# An antibody Fv against a Kocuria carbohydrate-binding module

The starting design was an antibody Fv that sat across the exposed strands of its target, a glycosyl hydrolase family 98 putative carbohydrate-binding module domain-containing protein from Kocuria. All structures and binding outcomes here came from computation, not experiment.

Target sequence: MEYNLSRKYKMFRASLGVDDSSADTTAQYDVRIYVDGVERYRDEVGFGEVKDIAVPVSGKLRLRIVATLVHSSGDSTLALGNARLEY

Starting design: VH: EVQLVESGGGLVQPGGSLRLSCAASGFDIGNLRMHWVRQAPGKGLEWVASIKASEGSTYYADSVKGRFTISADTSKNTAYLQMNSLRAEDTAVYYCARNGTMRAPGYWGQGTLVTVSS VL: DIQMTQSPSSLSASVGDRVTITCRASQSINNRLAWYQQKPGKAPKLLIYSASHLESGVPSRFSGSRSGTDFTLTISSLQPEDFATYYCQQVYSHLRTFGQGTKVEIK

This is the structural model for those sequences.
């Protein structure tokens, strides 16, 4: 997932979580966020967790989010809640 | 790519102080947990401390609480370990590490030697 | 405080041998266990995360498994570059702890 920033914003904010409708309560995601190719966020998100994130983007052109499902025994979805770019 | 470079090690007398630095490149440290891990000569690995600067979150091993302080300067992309009241048992190679996949420390520096000796 | 009891402390093996190293956690840590390889004078290298998942670039002869609080690192066919010391680490608690290490030596 990529966003064009066009140097307009200062912060990317979101809440990361495994979607509550997911059948798989063992799901674990490795989440990486890159800003102009530089890793600025790395953590895990598991079922029942919510991670509020704030990633600086001032003066930057592109944000990329990579989520990898590491452990699963069924279907799952990672959600970005209230994802926004702030001035 | 990702690099961690420790510095500030050396010879110090018991009761003395040192400040270790971990300069990071290839990533920004603010939203990633940084660790200090030490290894006494001929011994195993011992976790010392961690920091996640964006959350103001620090943790310490009992063996160093009250004597060591971990900190980070995100503008310099550098983590620090201030070591006070040093003891002979603090003699070790000190590694800086960064969380990788699923919070496992996956990126390590080459270490800096601290020797505490009379 | 979570103790990690690693065994054996050392072993001798030949190239081609199957090698098994175990760690036991003093309490439940779910799958929150990592395995590291360390060669003399070098930093540890992450091999396995989440008990059983290979870190990128790690040869497939390495594998990890879990049964309750017992964790196993297996090298299916030992290679010359695998002579090293191996450590487990629990990553369940922020107060991380390592096992005491297992030195794998050439027979």
């Amino acid at each position: 997932m990529e966003y064009n920033l066009s140097r307009k914003y200062k912060m990317f904010r979101a809440s990361l979580g495994v979607d509550d409708s997911s059948a798989d309560t063992t799901a674990q995601y490795d989440v990486r966020i890159y800003v102009d190719g530089v890793e600025r966020y790395r953590d895990e998100v598991g079922f029942g967790e919510v991670k509020d994130i704030a990633v600086p983007v001032s003066g930057k052109l592109r944000l990329r989010i990579v989520a990898t499902l590491v452990h699963s025994s069924g279907d799952s979805t990672l959600a970005l809640g209230n994802a926004r770019l702030e001035y | 790519e990702v690099q961690l470079v420790e510095s500030g090690g050396g010879l110090v007398q018991p009761g003395g102080s040192l400040r270790l630095s971990c300069a990071a490149s290839g990533f920004d440290i603010g939203n990633l947990r940084m660790h200090w891990v030490r290894q006494a000569p001929g011994k195993g690995l011992e976790w010392v401390a961690s920091i996640k600067a964006s959350e103001g979150s620090t943790y310490y091993a009992d063996s160093v609480k009250g004597r060591f302080t971990i900190s980070a300067d995100t503008s310099k992309n550098t983590a620090y370990l201030q070591m006070n009241s040093l003891r002979a048992e603090d003699t070790a190679v000190y590694y800086c590490a960064r969380n990788g996949t699923m919070r496992a420390p996956g990126y390590w520096g080459q270490g800096t030697l601290v020797t505490v000796s009379s | 405080d979570i103790q990690m009891t690693q065994s054996p402390s050392s072993l001798s093996a030949s190239v081609g041998d199957r090698v098994t190293i175990t760690c036991r956690a003093s309490q439940s840590i779910n799958n929150r266990l990592a395995w590291y390889q360390q060669k003399p004078g070098k930093a540890p290298k992450l091999l396995i995360y989440s008990a059983s998942h290979l870190e990128s670039g790690v040869p497939s002869r390495f594998s990890g498994s879990r049964s309750g609080t017992d964790f196993t690192l297996t090298i299916s066919s030992l290679q010359p570059e695998d002579f090293a010391t191996y450590y487990c680490q629990q990553v369940y608690s922020h107060l991380r702890t390592f096992g005491q290490g297992t030195k794998v030596e050439i027979k």

Numbering runs sequentially along each chain, without antibody insertion codes. Heavy CDR-H1 lay along target Glu39 to Arg42. From CDR-H3, heavy Arg98 and Arg103 paired with target Glu39, Asp43 and Glu44, while heavy Met102 lay against target Gln28, Asp30, Glu44 and Val70. The light chain reached target Glu44 and Val70.

## Light arginine 32 to asparagine

Introducing light arginine 32 to asparagine sharply decreased predicted affinity. The CDR-L1 arginine had formed a salt bridge with target Glu44, and without it the Fv could not be placed reliably. Asparagine is shorter and neutral, so it probably could not replace that pairing.

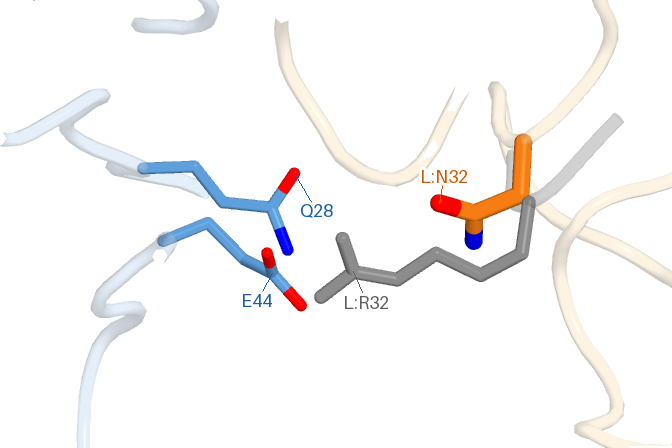
Light arginine 32 to asparagine beside target Gln28 and Glu44, with the old side chain gray, the new one orange and target residues blue. Each close-up shows one of several predicted models, with close polar atoms joined by dashes; the text follows the consensus of the predictions, so the two can differ.

## Heavy leucine 32 to alanine

With heavy leucine 32 changed to alanine, binding was likely to be much poorer. The leucine had rested against target Tyr41 and Arg42, and the mutant had no dependable binding mode. A methyl group presumably left too little nonpolar surface against this strand.

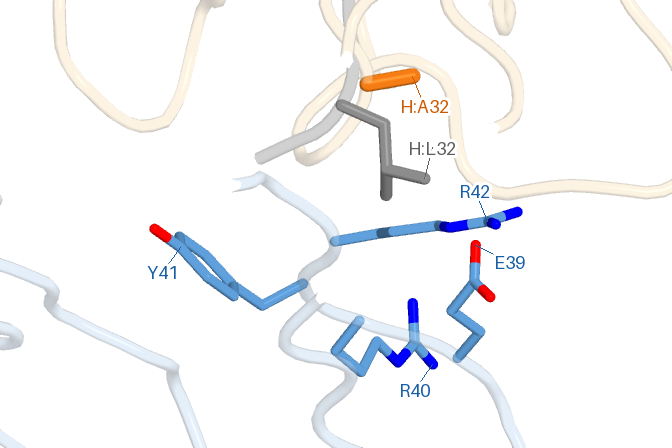
Heavy leucine 32 to alanine, with target Glu39, Arg40, Tyr41 and Arg42.

## Heavy glycine 30 to tryptophan and leucine 32 to isoleucine

After these two CDR-H1 mutations, the complex was predicted to form more readily, and this became the working design. Heavy Gly30 had made no lasting contact, whereas tryptophan lay against target Pro56, a natural partner for an aromatic ring. Heavy Ile32 kept the leucine's contacts and added target Glu39, and heavy Met102 gained a backbone hydrogen bond to target Asp30. Either mutation, or both, could have been responsible.

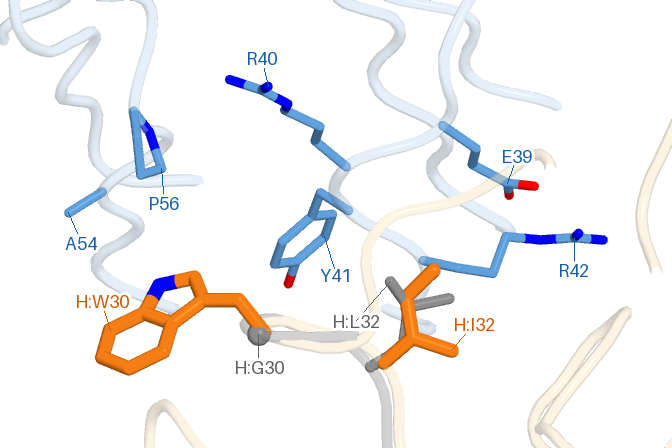
Heavy glycine 30 to tryptophan and leucine 32 to isoleucine, with target Glu39 to Arg42, Ala54 and Pro56.

## Heavy isoleucine 32 to phenylalanine, arginine 98 to tryptophan, threonine 101 to tyrosine and arginine 103 to histidine

These four mutations would probably compromise binding severely. No trustworthy complex emerged. They removed the arginines paired with target Glu39, Asp43 and Glu44, along with the threonine hydrogen-bonded to target Arg42. Lost charge and crowding by the new rings were both plausible causes.

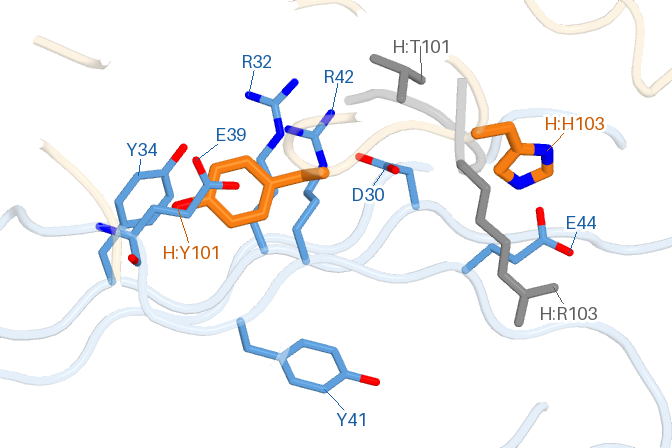
Heavy threonine 101 to tyrosine and arginine 103 to histidine, overlaid on the earlier pose near target Asp30, Arg42 and Glu44.

## Heavy asparagine 99 to tyrosine

The design with heavy asparagine 99 changed to tyrosine came out far behind the working design in the predictions. The asparagine had only grazed target Arg42, so lost contacts hardly explained why the placement became uncertain. The larger ring may have disturbed CDR-H3.

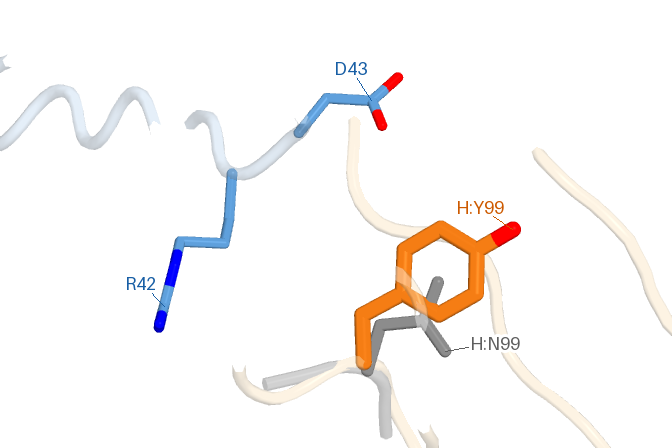
Heavy asparagine 99 to tyrosine, with target Arg42 and Asp43.

## Heavy phenylalanine 27 to isoleucine, tryptophan 30 to arginine and asparagine 31 to isoleucine; light serine 50 to glycine

Introducing this set greatly lowered predicted affinity, leaving no convincing pose. Heavy Phe27 and Trp30 had lain against target Glu39 and Pro56, and heavy Asn31 had contacted target Tyr41 and hydrogen-bonded to the Ala54 backbone. Light Ser50 had merely brushed target Val70. The remodelling of CDR-H1 seemed the likelier cause, though no mutation was isolated.

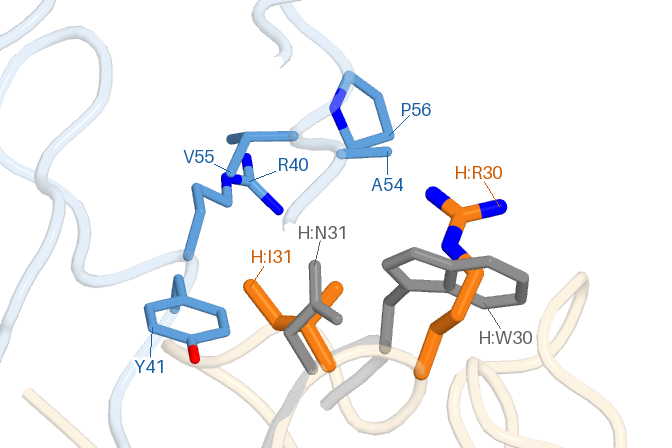
Heavy tryptophan 30 to arginine and asparagine 31 to isoleucine, with target Arg40, Tyr41, Ala54, Val55 and Pro56.

## Heavy phenylalanine 27 to arginine

With heavy phenylalanine 27 changed to arginine, binding was expected to be far poorer. The ring had lain against target Glu39, so a positive charge might have looked attractive, yet the Fv found no settled position. An aromatic residue here often supports CDR-H1, and that support may have been lost.

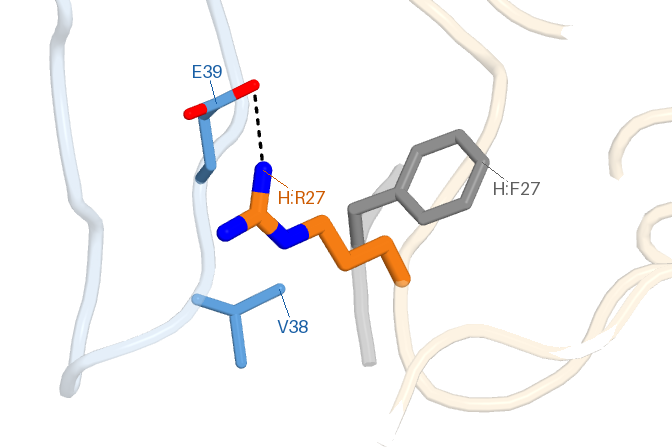
Heavy phenylalanine 27 to arginine, with target Val38 and Glu39.

## Heavy threonine 101 to proline and tyrosine 107 to histidine

With this pair, the complex was predicted to form about as readily, and the working design stayed. Proline only skimmed target Asp30 and Arg42, giving up the threonine's packing and hydrogen bond. Heavy His107 lost the tyrosine's faint contact with target Arg42, and the backbone bond from heavy Met102 disappeared. Those interactions were apparently dispensable here.

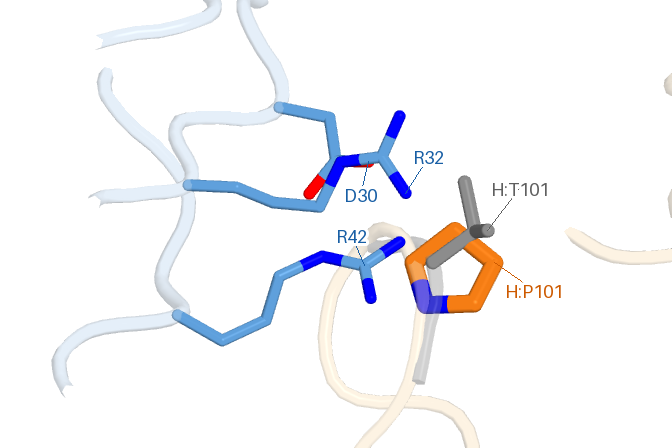
Heavy threonine 101 to proline, with target Asp30, Arg32 and Arg42.

## Heavy arginine 98 to lysine

Changing heavy arginine 98 to lysine would probably leave binding essentially untouched, and it was not carried forward. Lysine kept both the salt bridge to target Glu39 and the proximity to positively charged target Arg42. Elsewhere, light Asn31 gained a hydrogen bond to target Gln28. Either basic side chain seemed to serve.

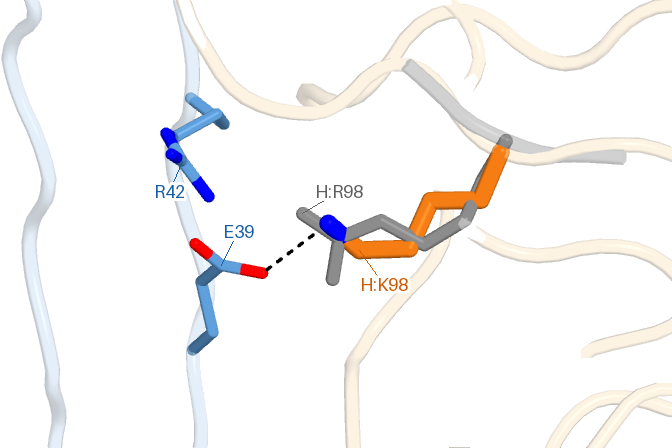
Heavy arginine 98 to lysine, with target Glu39 and Arg42.

## Heavy asparagine 31 to glycine

Heavy asparagine 31 to glycine came out ahead in the predictions and gave the new working design. The asparagine's contacts with target Tyr41 and Ala54 gave way to backbone-to-backbone hydrogen bonds with target Arg40 and Arg42. Heavy Trp30 and Ile32 now also lay against target Arg40, and Trp30 reached Val55, although heavy Phe27 loosened from target Glu39 and the heavy Met102 backbone bond was lost. Removing the side chain probably let the loop settle close enough to pair with the strand.

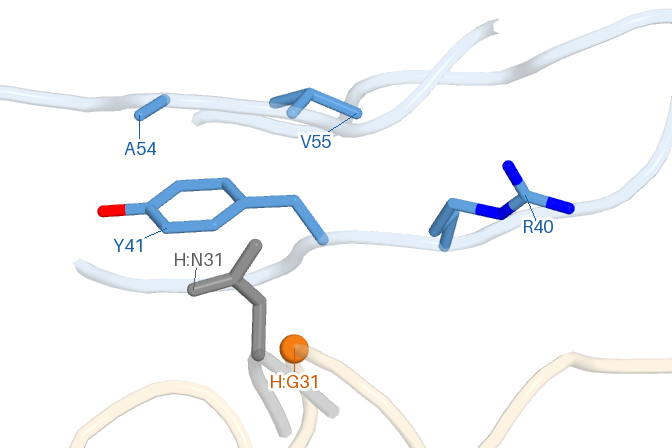
Heavy asparagine 31 to glycine, with target Arg40, Tyr41, Ala54 and Val55.

## Heavy lysine 52 to valine and glycine 56 to serine; light asparagine 31 to histidine and arginine 32 to lysine

Introducing these four mutations increased predicted affinity, and all entered the working design. Light His31 traded a hydrogen bond to target Gln28 for packing against Gln28 and His71. Light Lys32 kept the salt bridge to target Glu44 and added a hydrogen bond to Gln28.

In CDR-H2, heavy Val52 gave up the lysine's salt bridge to target Asp43, and position 56 still made no steady contact. However, heavy Glu55 no longer sat near the like charge of target Asp43. Heavy Trp30 exchanged packing on target Ala54 and Val55 for a hydrogen bond to the Ala54 backbone, and heavy Met102 regained its backbone bond. The gain could not be assigned to one mutation.

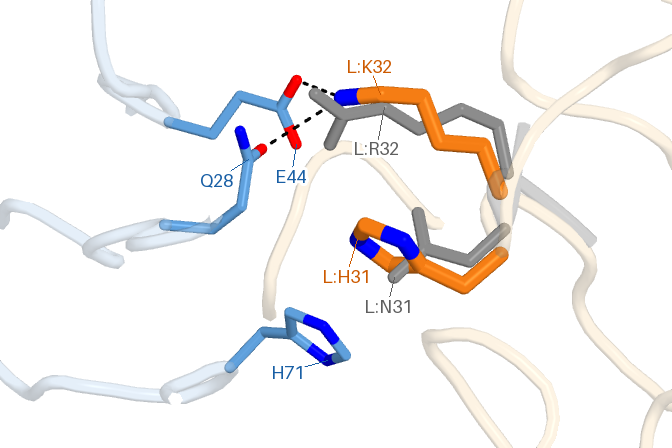
Light asparagine 31 to histidine and arginine 32 to lysine, with target Gln28, Glu44 and His71.

## Heavy glycine 100 to tyrosine and arginine 103 to lysine

With these two mutations, binding was likely to be poorer. Tyrosine, like the glycine, only grazed target Asp30 and Arg42. Lysine still lay against target Glu44 and near Lys51, but lost the salt bridges to Asp43 and Glu44, and the heavy Met102 backbone bond went too. Arginine's broad guanidinium may span neighbouring acids better, though the tyrosine could have contributed.

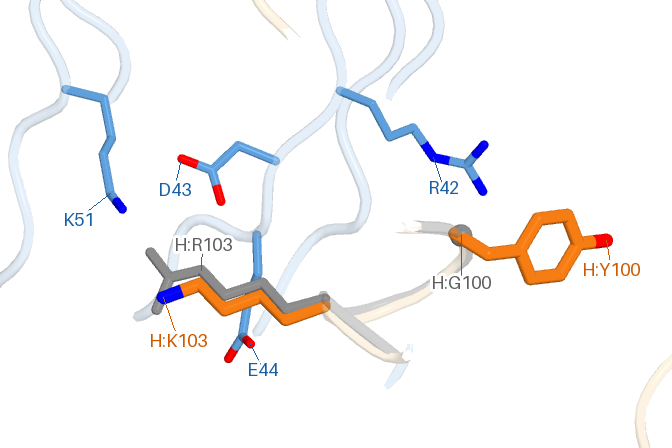
Heavy glycine 100 to tyrosine and arginine 103 to lysine, with target Arg42, Asp43, Glu44 and Lys51.

## Heavy phenylalanine 27 to aspartate

After heavy phenylalanine 27 became aspartate, the complex was predicted to form far less readily. The ring by now only brushed target Val38 and Glu39, yet the mutant could not be positioned with confidence. Repulsion from target Glu39 was possible, but arginine had also fared badly, which pointed more toward lost support for the loop.

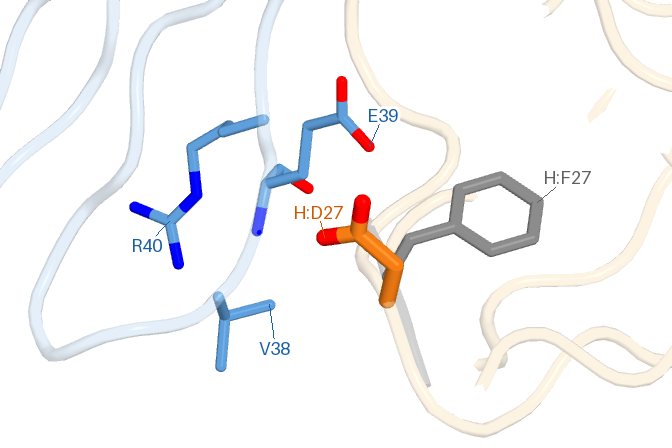
Heavy phenylalanine 27 to aspartate, overlaid on the earlier pose with target Val38, Glu39 and Arg40.

## Light histidine 53 to lysine

Light histidine 53 to lysine would probably leave binding much as it was, and the working design kept histidine. Both side chains lay against target Val70 and hydrogen-bonded to its backbone, suggesting that this CDR-L2 contact did not need a ring.

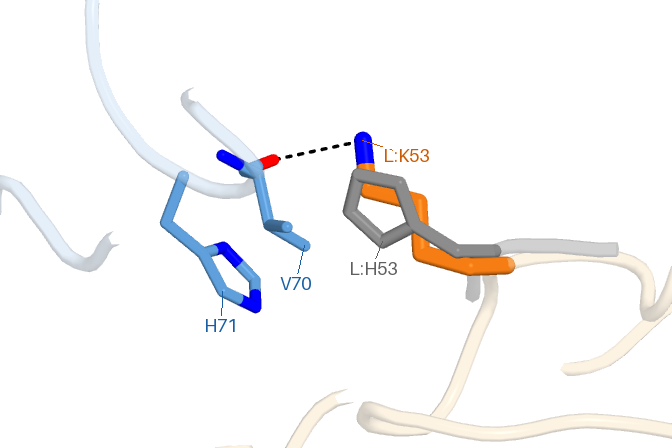
Light histidine 53 to lysine, with target Val70 and His71.

## Heavy isoleucine 32 to phenylalanine; light lysine 32 to arginine

This pair came out behind the working design in the predictions. Phenylalanine added target Arg42 to the isoleucine's contacts. Light Arg32 lost the hydrogen bond to target Gln28 but paired with Glu49 as well as Glu44, and heavy Arg33 engaged target Asp43 while approaching Lys51. Meanwhile, heavy Asp28 lost its backbone bond to target Glu39, and both it and heavy Trp30 lost their packing on target Arg40. The larger ring may have pushed CDR-H1 off the strand, outweighing the new salt bridges, though it was not tested alone.

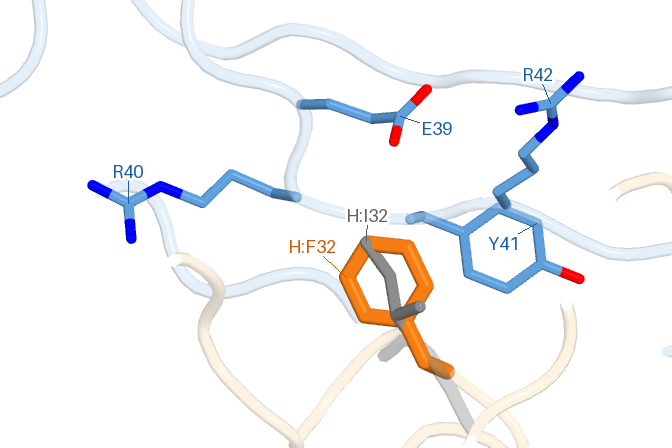
Heavy isoleucine 32 to phenylalanine, with target Glu39, Arg40, Tyr41 and Arg42.

## Heavy aspartate 28 to glutamate and arginine 98 to tyrosine; light histidine 31 to tryptophan and serine 50 to aspartate

Introducing this combination sharply reduced predicted affinity and left the pose unresolved. Heavy Asp28 had paired with target Arg40 and the Glu39 backbone, and heavy Arg98 with the Glu39 side chain. Light His31 had lain against target Gln28 and His71, with light Ser50 just reaching Val70. Losing the charge at heavy 98 was one plausible cause among several.

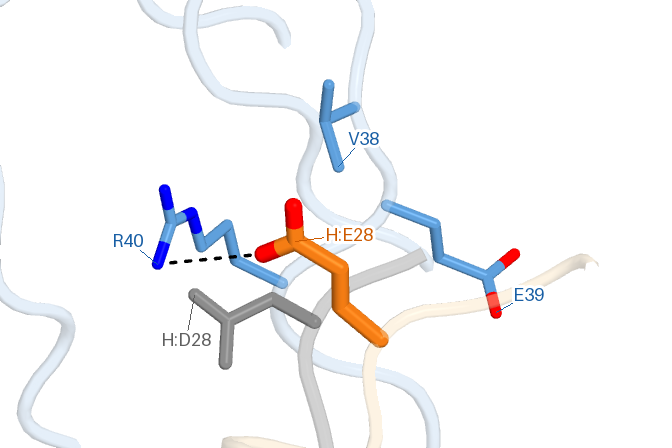
Heavy aspartate 28 to glutamate, with target Val38, Glu39 and Arg40.

## The final design and what the target favors

The best design carried heavy Trp30, Gly31, Ile32, Val52 and Ser56 with light His31 and Lys32. It was predicted to bind far better than the start, with a confidently modelled interface.

Final design: VH: EVQLVESGGGLVQPGGSLRLSCAASGFDIWGIRMHWVRQAPGKGLEWVASIVASESSTYYADSVKGRFTISADTSKNTAYLQMNSLRAEDTAVYYCARNGTMRAPGYWGQGTLVTVSS VL: DIQMTQSPSSLSASVGDRVTITCRASQSINHKLAWYQQKPGKAPKLLIYSASHLESGVPSRFSGSRSGTDFTLTISSLQPEDFATYYCQQVYSHLRTFGQGTKVEIK

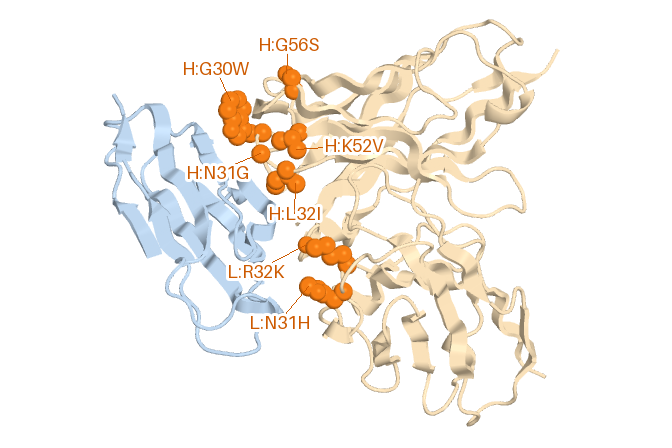
The final complex, with the target pale blue, the binder pale orange and side chains that differ from the start as orange spheres.

The predictions favored CDR-H1 lying close along target Glu39 to Arg42, with glycine at heavy 31 for backbone pairing and a medium-sized aliphatic residue at heavy 32. The best design also had heavy Asp28 against target Arg40, heavy Trp30 against Pro56 and heavy Met102 between Gln28, Asp30, Glu44 and Val70.

They also favored positive charges facing the target's acids: arginine or lysine at heavy 98 for Glu39 and at light 32 for Glu44, and probably arginine at heavy 103 for Asp43 and Glu44. Heavy 101 and light 53 tolerated the proline and lysine tried there.

They disfavored alanine at heavy 32, asparagine at light 32, tyrosine at heavy 99 and a charged residue in place of heavy Phe27. Aromatic replacements at heavy 32 or 98 also fared poorly, although only ever tested alongside other mutations.